The starting design was an antibody Fv directed at a glutaredoxin domain-containing protein from Candidatus Giovannonibacteria, with both variable domains resting on the target. All structures and changes in binding described here came from computational prediction, and none was measured experimentally.

Target sequence: MPQVTVYTTPSCPWCRAVKEFLGKHKIVYVEKDVSHDFAAREEMVSKSGELAVPVVDIGGEIVFGYNEQIMRTLLKIKF

Starting design: VH: QVQLQQSGPEVVKPGASVKMSCKASGYTFTNYDIHWVRQKPGQGLDWIGYIAPDSGDTDYDEKFKGKATLTSDTSTSTAYMELSSLRSEDTAVYYCARTLDEYGLGGGLEYWGQGTLVTVSS VL: DIVMTQSPDSLAVSLGERVTMNCKSSQSLQLSNGKFNLLAWYQQKPGQSPKLLIYWASRRASGVPDRFSGSGSGTDFTLTISSVQAEDVAVYYCQQSYYGPTFGGGTKLEIK

A model of the two together, with the target as the first chain:
Amino acid sequence: MPQVTVYTTPSCPWCRAVKEFLGKHKIVYVEKDVSHDFAAREEMVSKSGELAVPVVDIGGEIVFGYNEQIMRTLLKIKF
Amino acid sequence: QVQLQQSGPEVVKPGASVKMSCKASGYTFTNYDIHWVRQKPGQGLDWIGYIAPDSGDTDYDEKFKGKATLTSDTSTSTAYMELSSLRSEDTAVYYCARTLDEYGLGGGLEYWGQGTLVTVSS
Amino acid sequence: DIVMTQSPDSLAVSLGERVTMNCKSSQSLQLSNGKFNLLAWYQQKPGQSPKLLIYWASRRASGVPDRFSGSGSGTDFTLTISSVQAEDVAVYYCQQSYYGPTFGGGTKLEIK
Repeated sequence: MPQVTVYTTPSCPWCRAVKEFLGKHKIVYVEKDVSHDFAAREEMVSKSGELAVPVVDIGGEIVFGYNEQIMRTLLKIKF
Repeated sequence: QVQLQQSGPEVVKPGASVKMSCKASGYTFTNYDIHWVRQKPGQGLDWIGYIAPDSGDTDYDEKFKGKATLTSDTSTSTAYMELSSLRSEDTAVYYCARTLDEYGLGGGLEYWGQGTLVTVSS
Repeated sequence: DIVMTQSPDSLAVSLGERVTMNCKSSQSLQLSNGKFNLLAWYQQKPGQSPKLLIYWASRRASGVPDRFSGSGSGTDFTLTISSVQAEDVAVYYCQQSYYGPTFGGGTKLEIK
């Protein structure tokens, strides 16, 4: 399984959606709260070029926002 | 339309506590942070703190830790601030404000309540 | 804390004049990729709540007239009003959100 990191903030509704999707499919991931962890904020912006959440890093492949189709493809989850 | 309706003015004596409300309408309350800002008479703006209503997560400016307590009630879409051990220098207008975006990353405070005047007098 | 210093404290101008006011931060508000500066500008008219004008140093908030523009990066920022209108009489505040938010002391704009 590739390493999965999810960049989030506490109020972000689409971040909740990403976490629910990953949890449903039993994907282990690391969550980084970019509103409290400013090093994680820099990390996210470096990887994505955007100041927005969610950002999902799946083994180095960056997924912007909630994109179920791309996440299924990268994680090899059947439709 | 987004609206933040704050509770009415308070006149209290030194040493008292007050709890004020900020009722939100026109949007999904749990999707946005609520910030609180103080403005003393004739002075500028001081950030107090914020609350993320879904999780209850809060953060405070250092000078308001122990003075302000932020809570919310998602069933009524209402944020609250309690100020304790009030002194005359706490006399001010207190605003609640909602972030511009749903994820709260540096975009500023787009919608503001009308303010609650707290007067502390002996 | 990041200290925000605004200048001038106040100014008076004629209708239609171009106005600039400055905001300086005690440390950089620019993210390391150079793309984002975490600074906002607010307008507060007499007796009213503050109103967001500019975010990310240069982005106009919804409904803000084109005569308002923000510029600058790092530690030095400018709010410009290209042609001052009577309704622009207000105090203007900058605010950083790079760390725990702090506001500048304000610049009062008057019409002479």

Binder residues carry the prefix H: or L: and are numbered sequentially along each chain, while target residues have no prefix. The heavy chain covered the stretch from Thr9 to Arg16 and reached His36, and H:Leu105 of CDR-H3 sat among Thr9, Val34, Leu51, Ala52 and Val53. The light chain lay along the helix bearing Phe38, Arg41, Glu42 and Val45, and surrounded Leu51 in the following loop with L:Leu31, L:Phe36 and L:Trp56.

Design 1, L:p.Leu31Phe/L:p.Phe36Arg/L:p.Tyr99Thr, showed a large decrease in predicted affinity. In the parent, L:Leu31 touched Leu51, L:Phe36 lay against Val45, Glu50 and Leu51, and L:Tyr99 met Phe38. The variant could not be placed reliably. Removing two aromatic rings and bringing a charge to a largely nonpolar patch may have contributed.

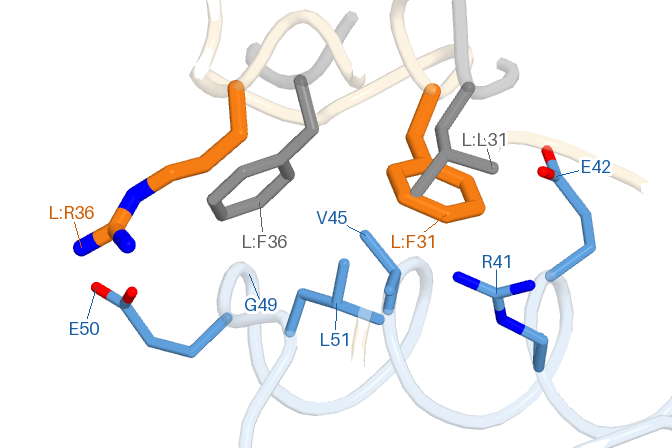
L:p.Leu31Phe and L:p.Phe36Arg are shown near Val45, Glu50 and Leu51, with old side chains gray, new ones orange and target residues blue. Only one of the repeated predictions is pictured each time, with dashes for its possible hydrogen bonds; some don't hold up in repeat predictions, and the text doesn't count them.

With H:p.Glu102Ser/H:p.Leu105Val, design 2, predicted affinity increased. H:Ser102 kept the contact with Pro13 without the glutamate's charge. H:Val105 retained only Leu51 of the leucine's five partners but formed a main-chain hydrogen bond with it. H:Tyr103 exchanged packing on Ala52 and Val53 for a main-chain bond to Val53, and L:Leu38 reached Arg41. Backbone pairing may have offset the lost packing. This design became the parent.

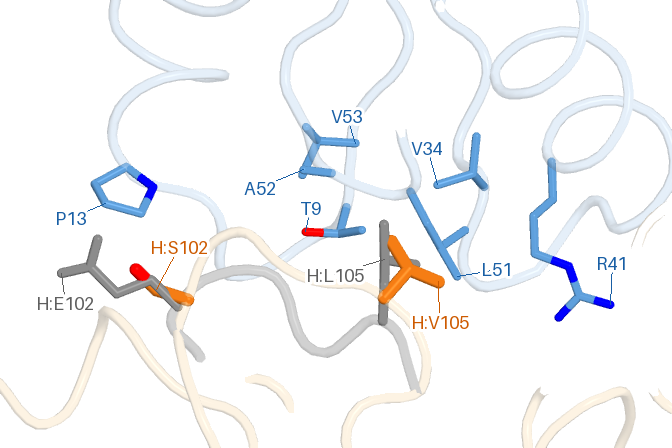
H:p.Leu105Val and H:p.Glu102Ser are shown with Pro13, Leu51 and Val53.

Design 3 introduced L:p.Leu38Arg/L:p.Tyr99Phe, and predicted affinity decreased sharply. The original residues had rested on Arg41 and Phe38, respectively, and no dependable pose emerged for the variant. Repulsion between the new arginine and Arg41 was possible, but could not be separated from loss of the tyrosine hydroxyl.

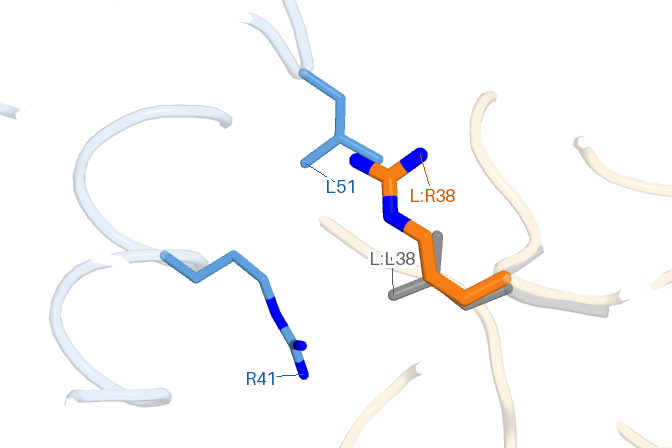
L:p.Leu38Arg is shown beside Arg41 and Leu51, with the variant laid onto the parent's pose.

Predicted affinity decreased for design 4, H:p.Asp33Phe/H:p.Val105Leu/L:p.Phe36Tyr. H:Phe33 leaned on Pro10 and Ser11 but could not reproduce the aspartate's hydrogen bond to Ser11. H:Leu105 regained wider packing, while the main-chain bonds to Leu51 and Val53 disappeared. L:Tyr36 hydrogen-bonded to Glu50 and the Leu51 backbone but left Val45 and Gly49. The new contacts apparently did not make up for those surrendered.

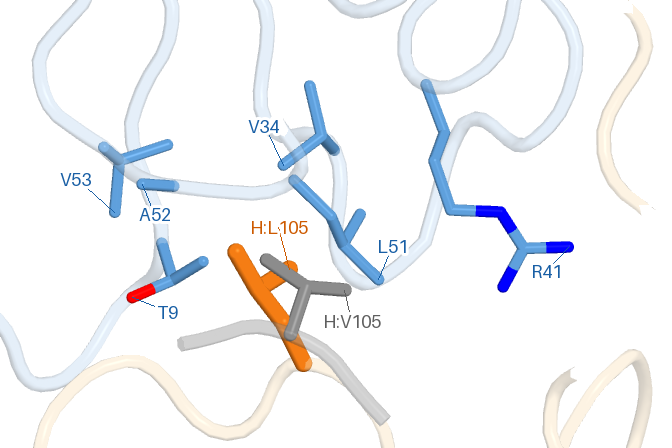
H:p.Val105Leu is shown among Thr9, Leu51, Ala52 and Val53.

Design 5, H:p.Tyr50Ser/L:p.Tyr99Arg, increased predicted affinity. The short H:Ser50 made no persistent target contact, and H:Asp59 replaced H:Tyr50 and H:Asp57 as the hydrogen-bond partner of His36. L:Arg99 still lay against Phe38, as an arginine can against an aromatic ring, but brought a positive charge close to Arg41. L:Tyr98 also lost its bond to Glu42. Although these contacts did not readily explain the gain, both mutations were carried forward.

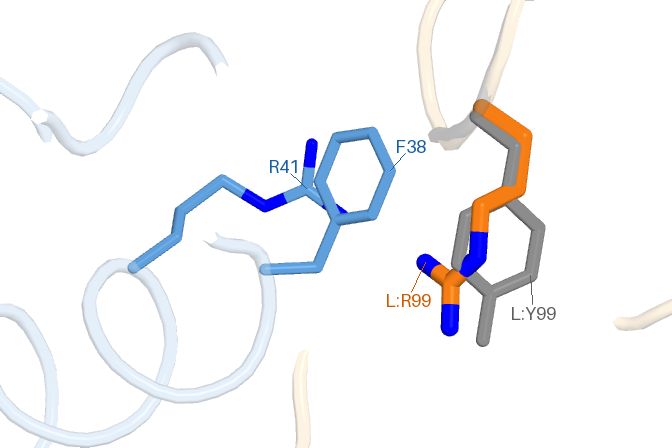
L:p.Tyr99Arg is shown beside Phe38 and Arg41.

For design 6, H:p.Tyr103Leu/L:p.Asn33Tyr, the decrease in predicted affinity was large. H:Leu103 lost the main-chain bond to Val53 and instead touched Val34 and Met44, suggesting that CDR-H3 had shifted on the target. L:Tyr33 gave up the asparagine's packing on Val45 and bonded through its backbone to Ser46.

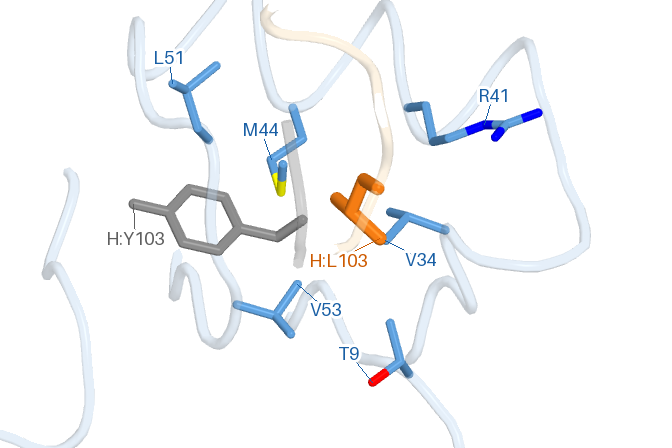
H:p.Tyr103Leu is shown with Val34, Met44 and Val53, with the parent laid onto the new pose.

The pair H:p.Asp54Thr/L:p.Phe36Leu in design 7 decreased predicted affinity substantially. H:Asp54 had formed a salt bridge with Arg16, which the neutral threonine only grazed. L:Leu36 retained Leu51 but no longer covered Val45, Gly49 or Glu50 as the broader ring had, and H:Ser102 left Pro13. Either the lost charge pair or the reduced coverage could have been responsible.

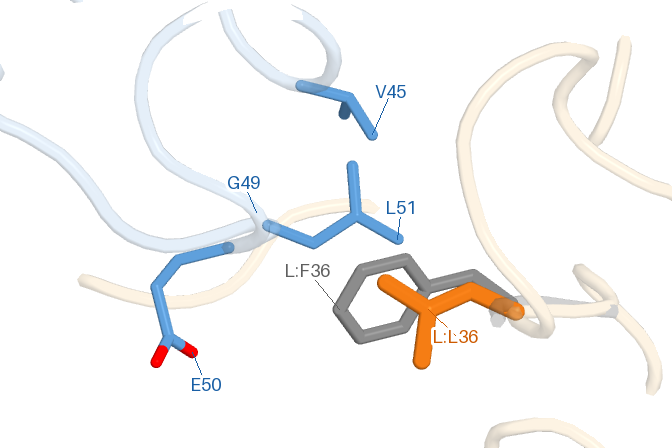
L:p.Phe36Leu is shown with Val45, Gly49, Glu50 and Leu51.

Design 8 combined H:p.Tyr103Trp/L:p.Leu31Tyr, and its predicted affinity decreased. H:Trp103 preserved the main-chain bond to Val53. L:Tyr31 extended the leucine's contacts with Glu42 and Leu51 to Arg41 and Val45, and hydrogen-bonded to Arg41. However, the bonds from L:Tyr98 to Arg41 and from H:Asp59 to His36 were lost, so the added bulk may have disturbed existing interactions.

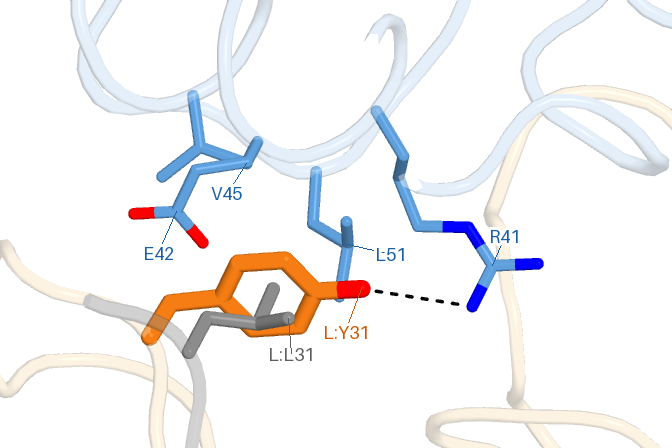
L:p.Leu31Tyr is shown with Arg41, Glu42, Val45 and Leu51.

In design 9, H:p.Tyr103Lys/L:p.Ser32Gln, predicted affinity decreased steeply. H:Lys103 kept the main-chain bond to Val53. L:Gln32 kept the backbone bond to Glu42, but merely packed where the serine hydroxyl had made a second bond. These modest changes did not account for the size of the decrease, although a charge at H:103 may have been costly.

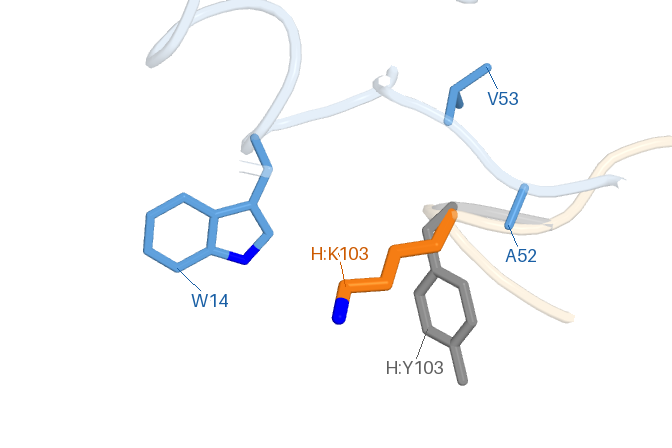
H:p.Tyr103Lys is shown near Trp14, Ala52 and Val53.

Design 10, H:p.Tyr103Asp/L:p.Leu31Phe/L:p.Ser97Pro, gave a large decrease in predicted affinity. H:Asp103 remained paired with the Val53 backbone, and L:Pro97, like the serine, scarcely reached Arg41. L:Phe31 spread onto Arg41 and Val45, while L:Asn33 lost Val45 and H:Ser102 lost Pro13. As in design 8, a ring at L:31 added contacts without a net benefit, though the new charge or the rigid proline could also have been the cause.

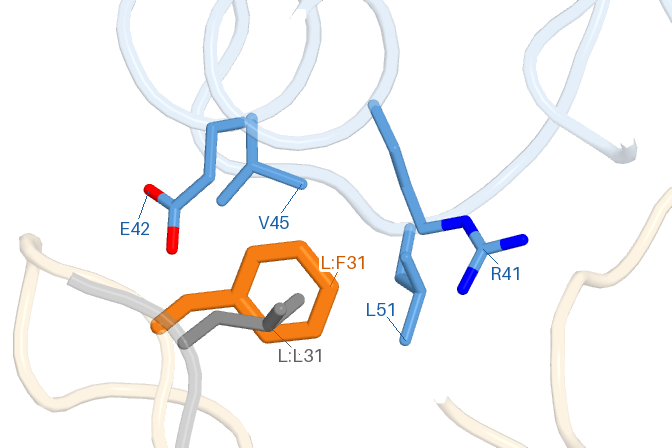
L:p.Leu31Phe is shown with Arg41, Glu42, Val45 and Leu51.

The mutations H:p.Asn31Asp/H:p.Gly104Pro of design 11 decreased predicted affinity. H:Asp31 stayed on Pro13 and converted the hydrogen bond with Arg16 into a salt bridge. H:Pro104, like the glycine, had little direct contact, but H:Tyr103 lost its bond to Val53 and replaced H:Ser102 on Pro13. Proline's restricted backbone may have reshaped CDR-H3 enough to outweigh the new charge pair.

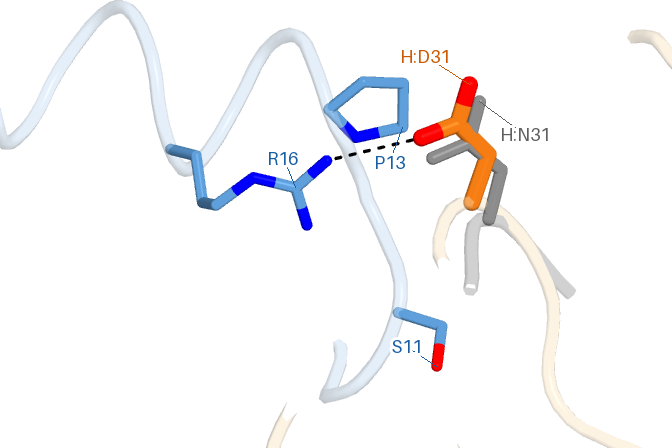
H:p.Asn31Asp is shown with Ser11, Pro13 and Arg16.

Design 12 carried H:p.Tyr103Ser/H:p.Val105Leu/L:p.Ser32Gly, and predicted affinity increased. H:Ser103 bonded through its backbone to Thr9 rather than Val53. H:Leu105 gave up the valine's main-chain bond to Leu51 and again packed among Thr9, Val34, Leu51, Ala52 and Val53. L:Gly32 retained only the backbone bond to Glu42, L:Lys35 gained a salt bridge with Glu50, and L:Asn33 left Val45. Since the same leucine had accompanied a decrease in design 4, its value may have depended on context, such as a small neighbor at H:103. This design became the parent.

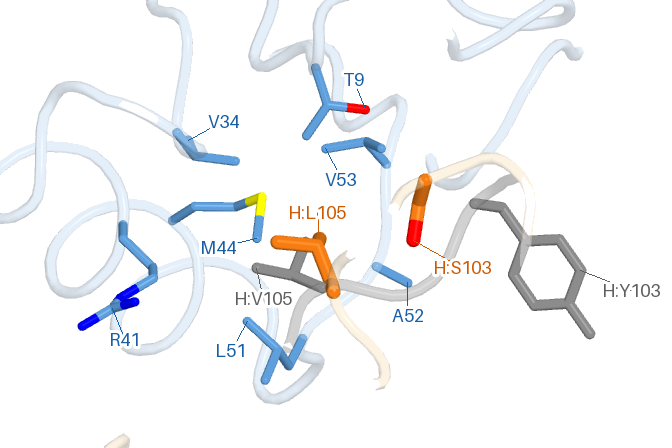
H:p.Val105Leu and H:p.Tyr103Ser are shown with Thr9, Val34, Leu51 and Val53.

Predicted affinity decreased greatly in design 13, H:p.Ala52Leu/L:p.Phe36Leu. H:Ala52 had just brushed Pro10 and Ser11, and L:Phe36 had covered Val45, Glu50 and Leu51. The variant's position on the target was uncertain. Leucine may have crowded the first site and, as in design 7, underfilled the second.

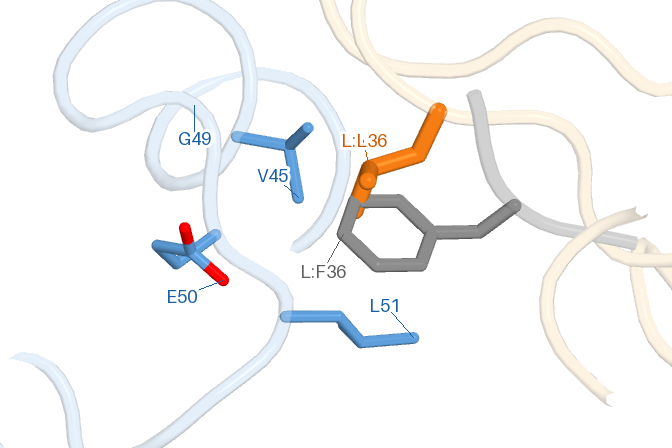
L:p.Phe36Leu is shown near Val45, Gly49, Glu50 and Leu51.

Design 14, H:p.Asn31Lys/H:p.Asp33Gln, decreased predicted affinity. H:Lys31 stayed on Pro13 but lost the hydrogen bond to Arg16, a poor partner for another positive charge. H:Gln33 preserved the bond to Ser11 and added packing there. CDR-H2 gained contacts with Pro10 and Ser11, which apparently did not compensate, and H:Ser102 left Pro13.

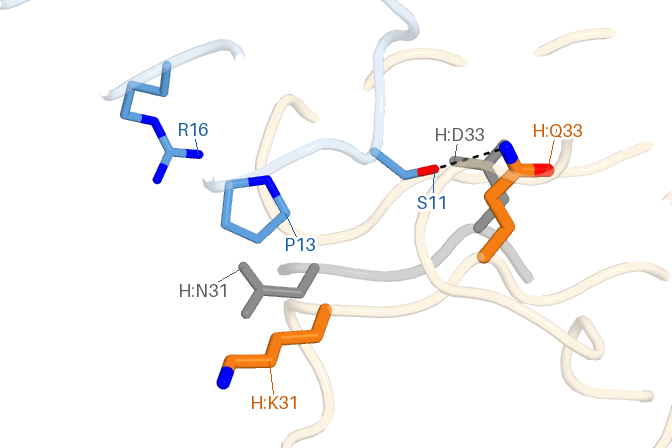
H:p.Asn31Lys and H:p.Asp33Gln are shown with Ser11, Pro13 and Arg16.

With H:p.Asn31Gly/L:p.Arg99Phe in design 15, predicted affinity decreased markedly. Lacking a side chain, H:Gly31 lost the bond to Arg16 and most contact with Pro13. L:Phe99 remained on Phe38 and removed the like charge near Arg41, yet this did not offset the other changes. The contact of H:Ser102 with Pro13 and the salt bridge of L:Lys35 with Glu50 also disappeared.

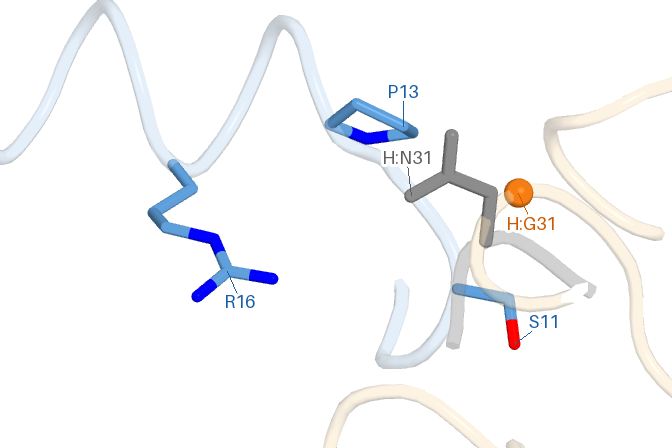
H:p.Asn31Gly is shown with Ser11, Pro13 and Arg16.

Design 12 was the best overall, with a confidently modelled interface and a large increase in predicted affinity over the start. Its net mutations were H:p.Tyr50Ser/H:p.Glu102Ser/H:p.Tyr103Ser/L:p.Ser32Gly/L:p.Tyr99Arg, H:105 having returned to leucine.

Final design: VH: QVQLQQSGPEVVKPGASVKMSCKASGYTFTNYDIHWVRQKPGQGLDWIGSIAPDSGDTDYDEKFKGKATLTSDTSTSTAYMELSSLRSEDTAVYYCARTLDSSGLGGGLEYWGQGTLVTVSS VL: DIVMTQSPDSLAVSLGERVTMNCKSSQSLQLGNGKFNLLAWYQQKPGQSPKLLIYWASRRASGVPDRFSGSGSGTDFTLTISSVQAEDVAVYYCQQSYRGPTFGGGTKLEIK

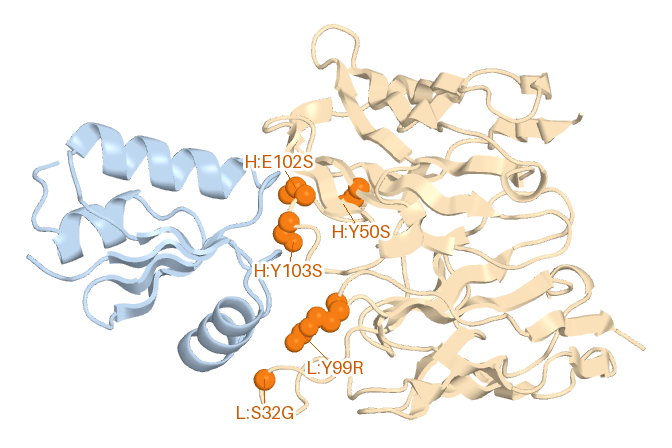
The final complex is shown with the target pale blue, the binder pale orange and side chains differing from the start as orange spheres.

Because mutations were always combined, preferences at single positions remained inferences. The predictions favored a nonpolar core around Leu51, formed by an aliphatic residue at H:105 together with L:Leu31, L:Phe36 and L:Trp56. Around it they favored matched polar partners: H:Asn31 and H:Asp54 for Arg16, H:Asp33 for Ser11, H:Asp59 for His36, and L:Lys35 for Gly49 and Glu50. Small residues suited H:50, H:102, H:103 and L:32, with the last two binding Thr9 and Glu42 through the backbone, and arginine at L:99 was accommodated against Phe38. The predictions disfavored designs that replaced L:Phe36 or H:Asn31, put a ring at L:31, placed a charge or another bulky residue at H:103, stiffened H:104 with proline, or pulled H:Ser102 away from Pro13.